User: The target is a type IV pilin-like G/H family protein from Acaryochloris.

Target sequence: MPDKSLRYPTALLSTVAAFLLLASCSTENPTGDNSSTSNTWQGTWELKDPARGETVTFVLGPDQKVYLIAPDPTTTEDKVFEIPLTKVSDKTDLPENIKPVSLFDAITSQANNQASRAREAGAKSALGSINRAQQAHRLEHPTFATSYEELELSRFNAESYDIQIVSGDENRAYATATSKRSDTKSFSGVVTVKDGITNAFICETESASKTPPPIDCEP

Starting minibinder: SKLFAILSLYYIAKRVKSKEIMEVFFDLVENPKNLSDEEVTEKFKKYIPKEDIAFILQQVDTLRKSQ

This is the structural model for those sequences.
Amino acid sequence: MPDKSLRYPTALLSTVAAFLLLASCSTENPTGDNSSTSNTWQGTWELKDPARGETVTFVLGPDQKVYLIAPDPTTTEDKVFEIPLTKVSDKTDLPENIKPVSLFDAITSQANNQASRAREAGAKSALGSINRAQQAHRLEHPTFATSYEELELSRFNAESYDIQIVSGDENRAYATATSKRSDTKSFSGVVTVKDGITNAFICETESASKTPPPIDCEP
Amino acid sequence: SKLFAILSLYYIAKRVKSKEIMEVFFDLVENPKNLSDEEVTEKFKKYIPKEDIAFILQQVDTLRKSQ
């Protein structure tokens, strides 16, 4: 008696099993697992900065541990920084009316703001040096100087500012630091004299500007 | 924050693409007080403009205060 009559039930069972597997997958919801070691977030993640073509790699490991993977160009091995996390809540609410921002945009924006403040500080320092030189010049001369040569200064050449000695008469010296950028203020250096006493100050624009404060500015 | 400072310094060091600067980053994370602002500036000025170092110094100061 042939015993090889198993083909017709096997084909039917295979078809039914495929449908049951698809239905089972659609009915499971693993949400609410807040302490499990089997978390869908575990794995290797990249923080991408598509605007700048850079990535930063993190590993979300078991036991609420996060690792920063930092390739060391001096070796063939990566360095790993552990960031121990402590879960404080299951809540996922974001503050209302707060738009999330890219982390790398935030880093870049803060770096650019600090660079702008440093460029502005450099311009004010240069005008401060010009003002002090003008005060010293006026002690020995009836007028303020009108050039770097008269002040015995090297010209302040900054990539971000055009720093000019604009005018000087018997009563007032005026110099400018004119921004070459869209993200920095402009400044003016002023020295006045009254009754033989000089007074020096720096004016600044309210915001980023390529127009320095006028000769009659006040601090 | 300490985390933001570490991430910011790492991101900048990675973009500089210098072996020396990456070594400086690792040293700063481990012992941020070993280098002064002047020493940090001397290391970075070889690769980036002085004005762009201002943010780096701010983040290093954050690390020093976090110890």

Advisor: All structures and binding effects discussed here are predictions, not measurements.

User: Say we engineer F4W and V29Y into the binder. Gain, loss, or no real change in binding?

Advisor: A predicted gain, making this mutant the current lead. W4 keeps F4's packing against target L103, I107 and Q110, reaches A106, and hydrogen-bonds to Q110, which phenylalanine's side chain cannot do. Y29, like V29, rests on target F81. Either substitution could be responsible.

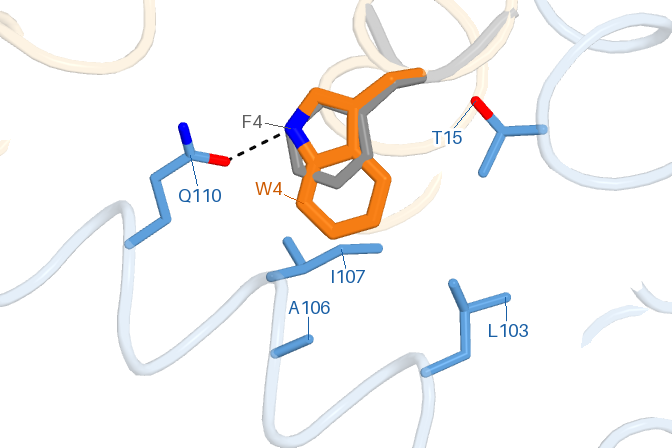
F4W near target L103, A106, I107 and Q110, with the old side chain gray, the new one orange and target residues blue. Throughout, dashed lines are the polar contacts of just the one model drawn; the discussion ignores those that don't recur across predictions.

User: Can L7I with E51L be regarded as beneficial for engaging the target?

Advisor: No, the pair is predicted to be highly detrimental. In the current lead, L7 touches target F58 and E51 touches target R119. The mutant cannot be placed reliably, so contacts cannot show which substitution hurts.

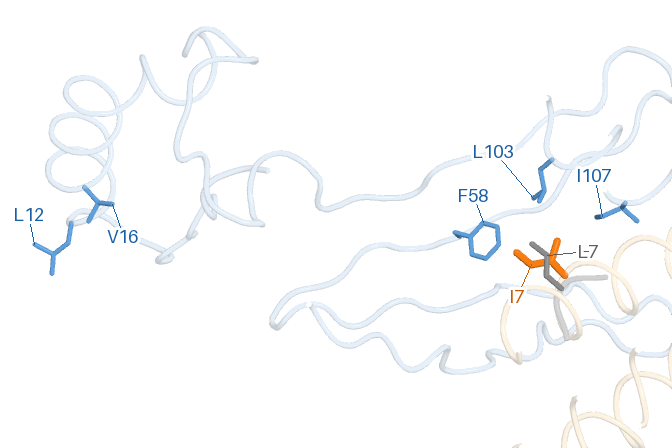
L7I near target F58, L103 and I107.

User: True or false: E23K with Y29W strengthens binding.

Advisor: True, predicted binding improves, and both carry forward. K23 lacks E23's steady contact with target T74, while W29 stays on target F81. The larger ring may cover that aromatic residue better, though the charge reversal could also contribute.

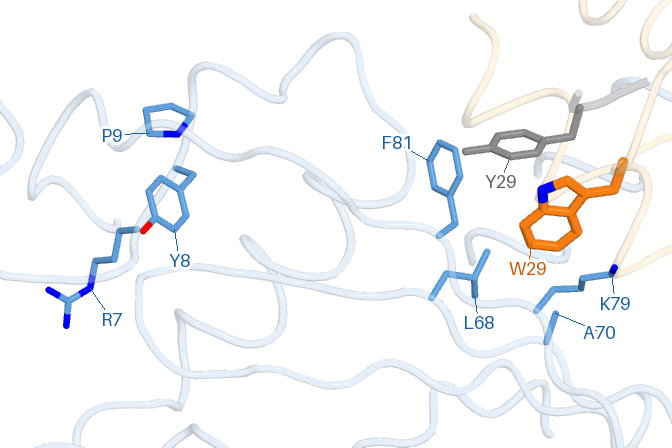
Y29W near target K79 and F81.

User: What is your best estimate: does L3I strengthen, weaken or preserve binding?

Advisor: Preserves it, by this estimate, so the current lead keeps L3. Isoleucine retains target I83 and trades target F81 for F19, while binder F26 picks up target P73. Either hydrophobic shape seems acceptable.

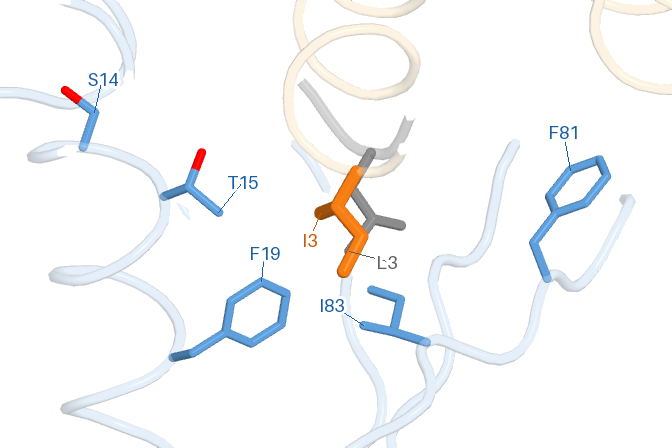
L3I near target F19, F81 and I83.

User: How do L3F and Y10K change affinity?

Advisor: They are expected to lower it sharply. L3 normally sits against target F81 and I83, and Y10 against target A70, but the mutant has no dependable binding arrangement. Extra bulk at position 3 or charge at position 10 might disrupt that nonpolar packing.

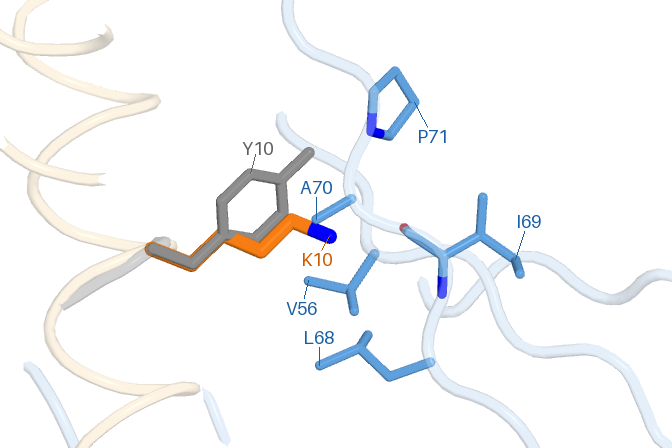
Y10K, overlaid on the earlier pose, near target V56 and A70.

User: Does A54S improve binding, or is it a liability?

Advisor: Neither; it is modelled as neutral, and A54 stays. Serine keeps alanine's contact with target Q114 and adds a hydrogen bond to it, while binder L7 loses target L103. The new bond may merely replace one to water.

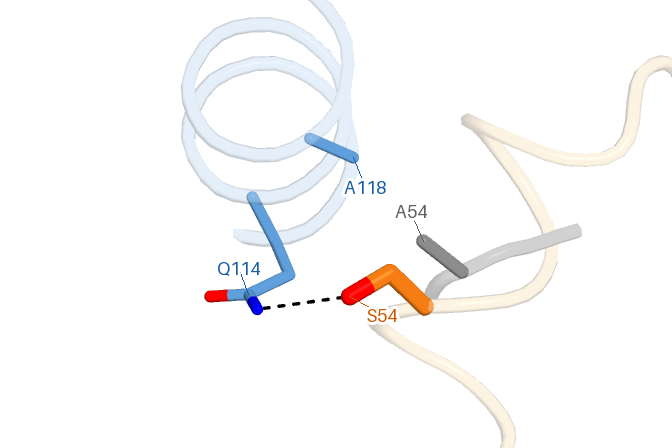
A54S near target Q114 and A118.

User: Say we introduce W4L and S8V. Gain, loss, or no real change?

Advisor: A large predicted loss, with no convincing placement on the target. Leucine lacks the ring that spans target L103 to Q110 and donates a hydrogen bond. Valine might also crowd target I107, where S8 sits; the effects cannot be separated.

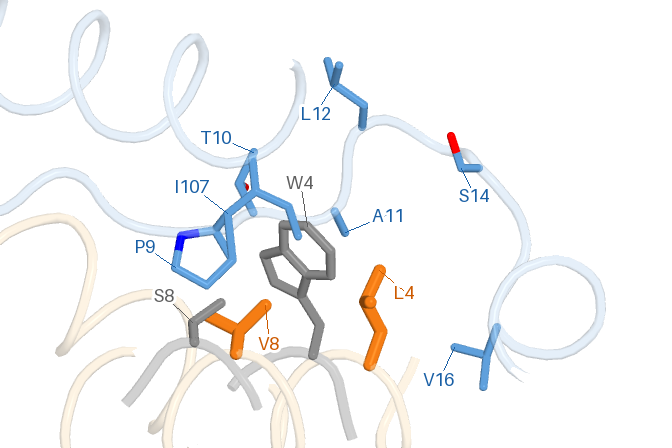
W4L and S8V with target L12, V16 and I107.

User: Can E51F be regarded as beneficial?

Advisor: No, it is computed to be very detrimental. Phenylalanine meets target A115, A118 and R119 just as glutamate does, but removes a negative charge beside that arginine, a plausible cost. Binder R15 also loses its hydrogen bond to target T108, although binder E30 gains a salt bridge to target K79.

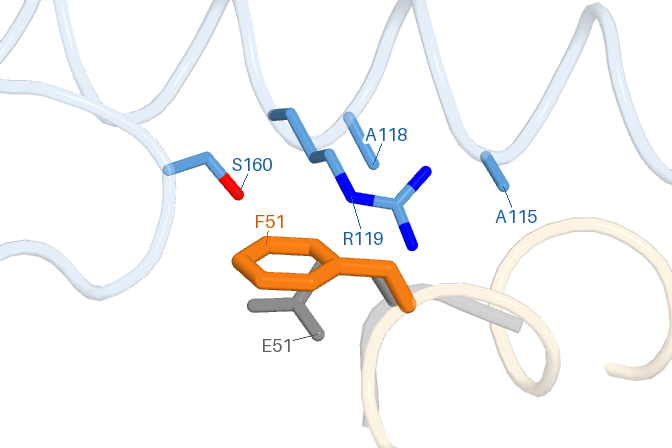
E51F near target A115, A118 and R119.

User: True or false: W4T with F26N strengthens binding.

Advisor: False; predicted binding gets much weaker, and the binder shifts. T4 has no lasting hold on the helix that W4 grips. F26 covers target A70, P71, D72 and K79, whereas N26 packs only against K79 and hydrogen-bonds to P71's backbone. Polar contacts apparently cannot replace both rings.

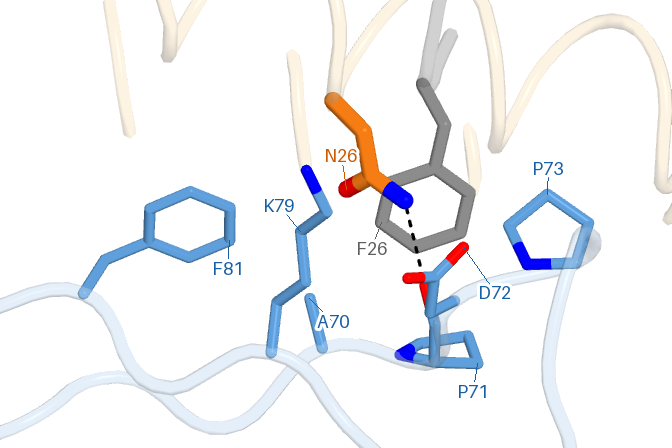
F26N near target A70, P71, D72 and K79.

User: Would you estimate that Y11L strengthens, weakens or preserves binding?

Advisor: Weakens, by this estimate. Leucine keeps target F104 and I107 but gives up tyrosine's hydrogen bond to target D49 and its packing against D49 and E54. Target E54 also switches its salt bridge from binder K17 to binder R15. Which change matters is unclear.

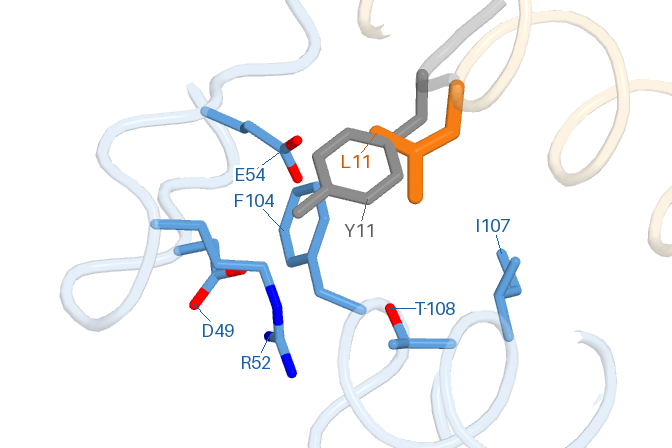
Y11L near target D49, E54, F104 and I107.

User: How do Y11F and F26K change affinity?

Advisor: They are predicted to lower it greatly, leaving no trustworthy pose. F11 lacks the hydroxyl that bonds to target D49, and K26 replaces a well-packed ring with a positive charge near target K79. Repulsion there is plausible but unproven.

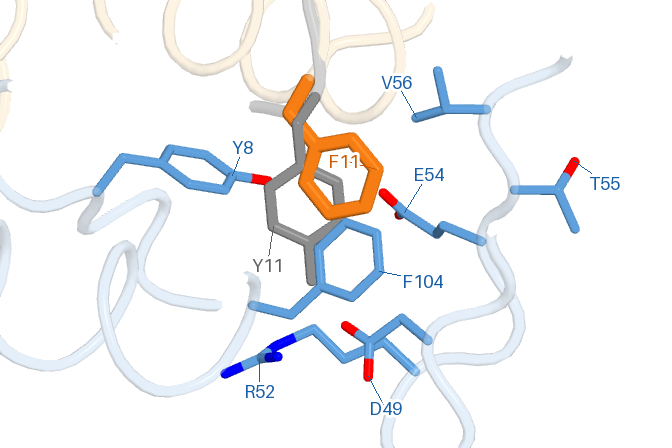
Y11F near target D49, E54 and F104.

User: Does Y11V improve binding, or is it a liability?

Advisor: It improves predicted binding and joins the current lead. Like leucine, valine keeps target F104 and I107 and loses D49 and E54, with binder R15 bridging to target E54. Tyrosine's hydrogen bond therefore looks dispensable. The contacts do not explain why valine and leucine differ; valine's compact shape may simply fit better.

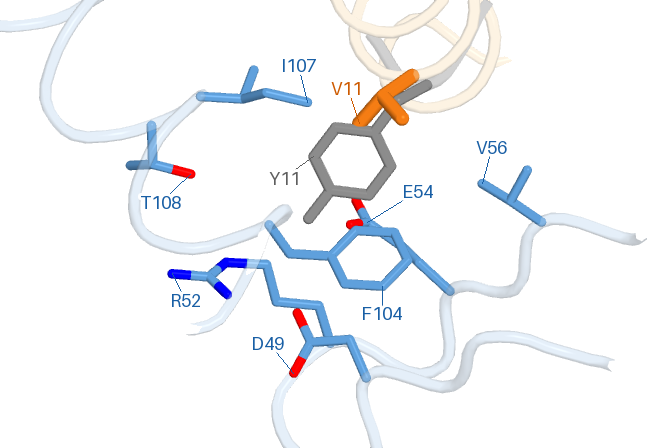
Y11V near target D49, E54, F104 and I107.

User: Say we add S8I and E51W. Gain, loss, or no real change?

Advisor: A large computed loss. Position 8 still touches target I107, and W51 adds target A115 to A118 and R119, but binder D52 loses its salt bridge to R119. As with E51F, disturbed charge pairing may matter, though S8I could share the blame.

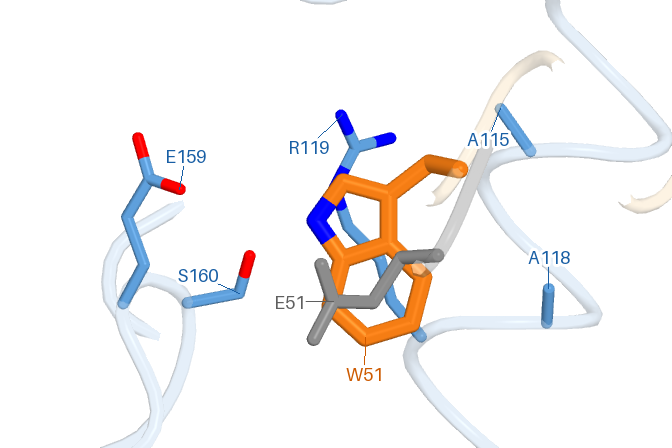
E51W near target A115, A118 and R119.

User: Can L7I with I12Y be considered beneficial?

Advisor: No, the prediction is detrimental. L7 rests against target L103, whereas I7 only grazes target L103 and I107. Y12 keeps I12's contact with target I107 and adds A111. Looser packing at position 7 may outweigh that addition, but neither substitution is isolated.

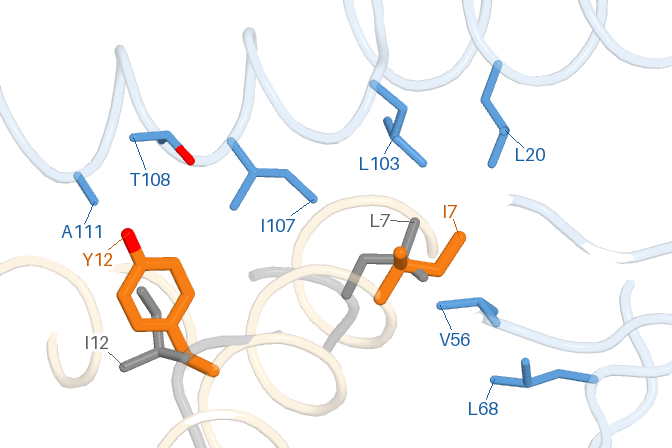
L7I and I12Y near target L103, I107 and A111.

User: True or false: F26W strengthens binding.

Advisor: False; modelled binding gets weaker. Tryptophan keeps target D72 and K79 but exchanges A70 and F81 for P71 and P73. The bigger ring seems to sit toward the loop, away from the strands that phenylalanine reaches.

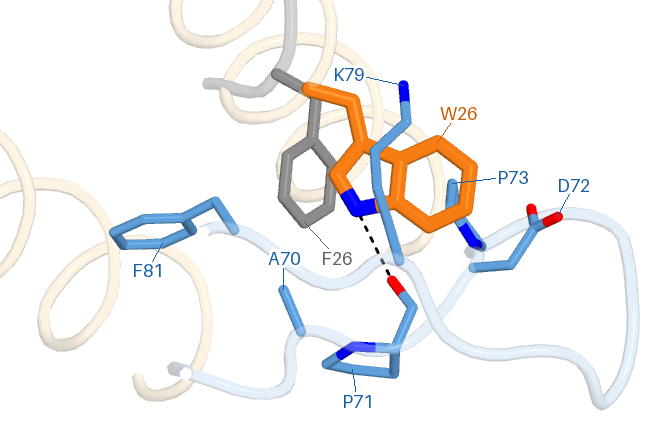
F26W near target A70, P71, P73 and F81.

User: By your estimate, does W4V strengthen, weaken or preserve binding?

Advisor: Weakens, by this prediction. Valine makes no consistent contact, forfeiting target L103, A106, I107 and the Q110 hydrogen bond. It is probably too short, and this lone substitution supports a contribution from W4 itself.

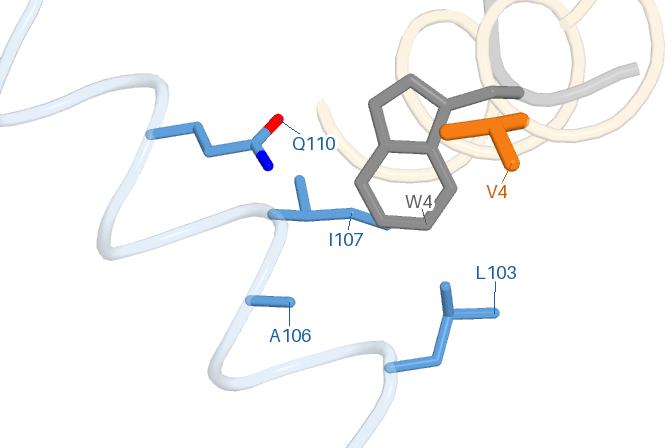
W4V near target L103, A106, I107 and Q110.

User: How do D52T and Q58S change affinity?

Advisor: They are expected to lower it. T52 loses the salt bridge to target R119 and only brushes A115, while position 58 stays marginal against target Q114. The missing charge is the likelier cause, although binder A54 also loses contact with target Q114.

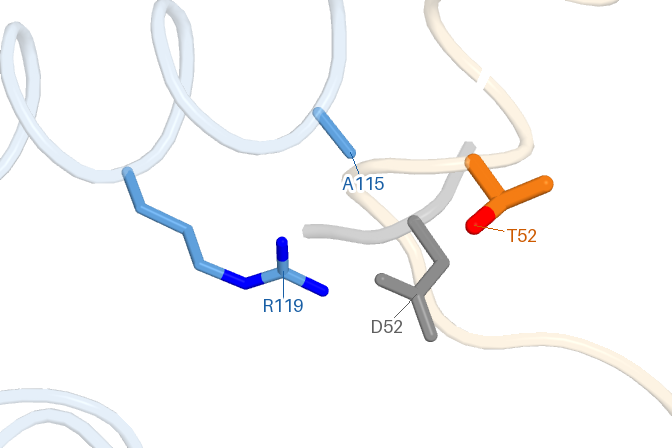
D52T near target A115 and R119.

User: Does R15Q improve binding, or is it a liability?

Advisor: It's a major predicted liability. Despite lying near positively charged target R52, R15 forms a salt bridge to target E54 and a hydrogen bond to T108. Q15 instead contacts target A11, bonding to its backbone, and the binder shifts. Arginine appears to help hold the pose.

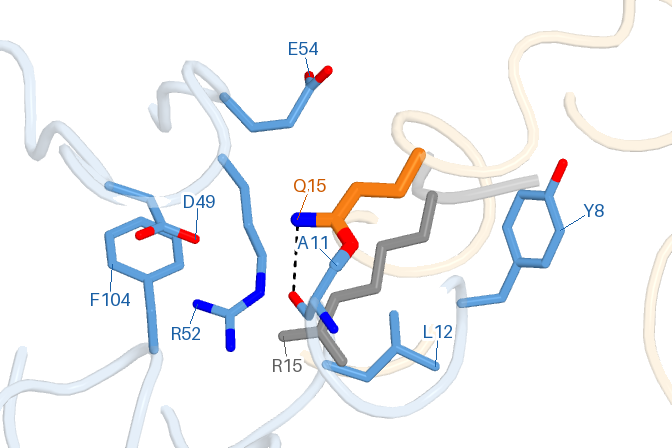
R15Q with target A11, R52 and E54.

User: Which design comes out best overall?

Advisor: The current lead, carrying F4W, Y11V, E23K and V29W. It is predicted to bind far better than the start, with a confidently modelled interface.

Final sequence: SKLWAILSLYVIAKRVKSKEIMKVFFDLWENPKNLSDEEVTEKFKKYIPKEDIAFILQQVDTLRKSQ

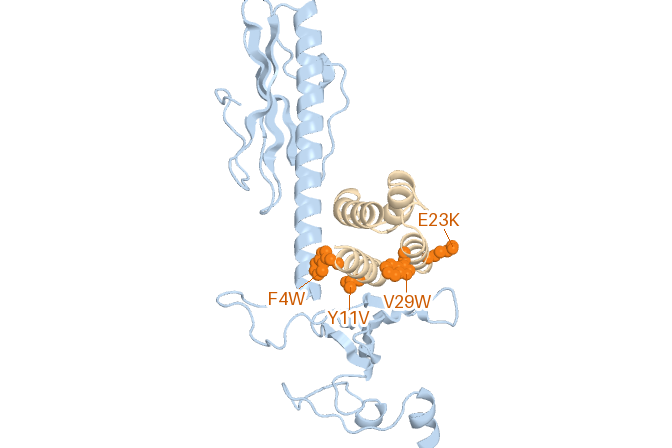
The final complex, with the target pale blue, the binder pale orange and side chains that differ from the start as orange spheres.

User: What does this target want from a binder?

Advisor: On the binder's first helix, the predictions favor tryptophan at 4 against target L103, A106, I107 and Q110, compact valine at 11 against target F104 and I107, and arginine at 15 for target E54 and T108. On the second helix, they favor phenylalanine at 26 across target A70, D72, K79 and F81. Binder W29, on target F81, is supported only jointly with K23. On the fourth helix, they favor acidic residues at 51 and 52 beside target R119.

The predictions argue against shrinking binder position 4, leucine at 11, glutamine at 15, tryptophan at 26 and bulky hydrophobic residues at 51. Matching shape and charge appears to count for more than adding contacts.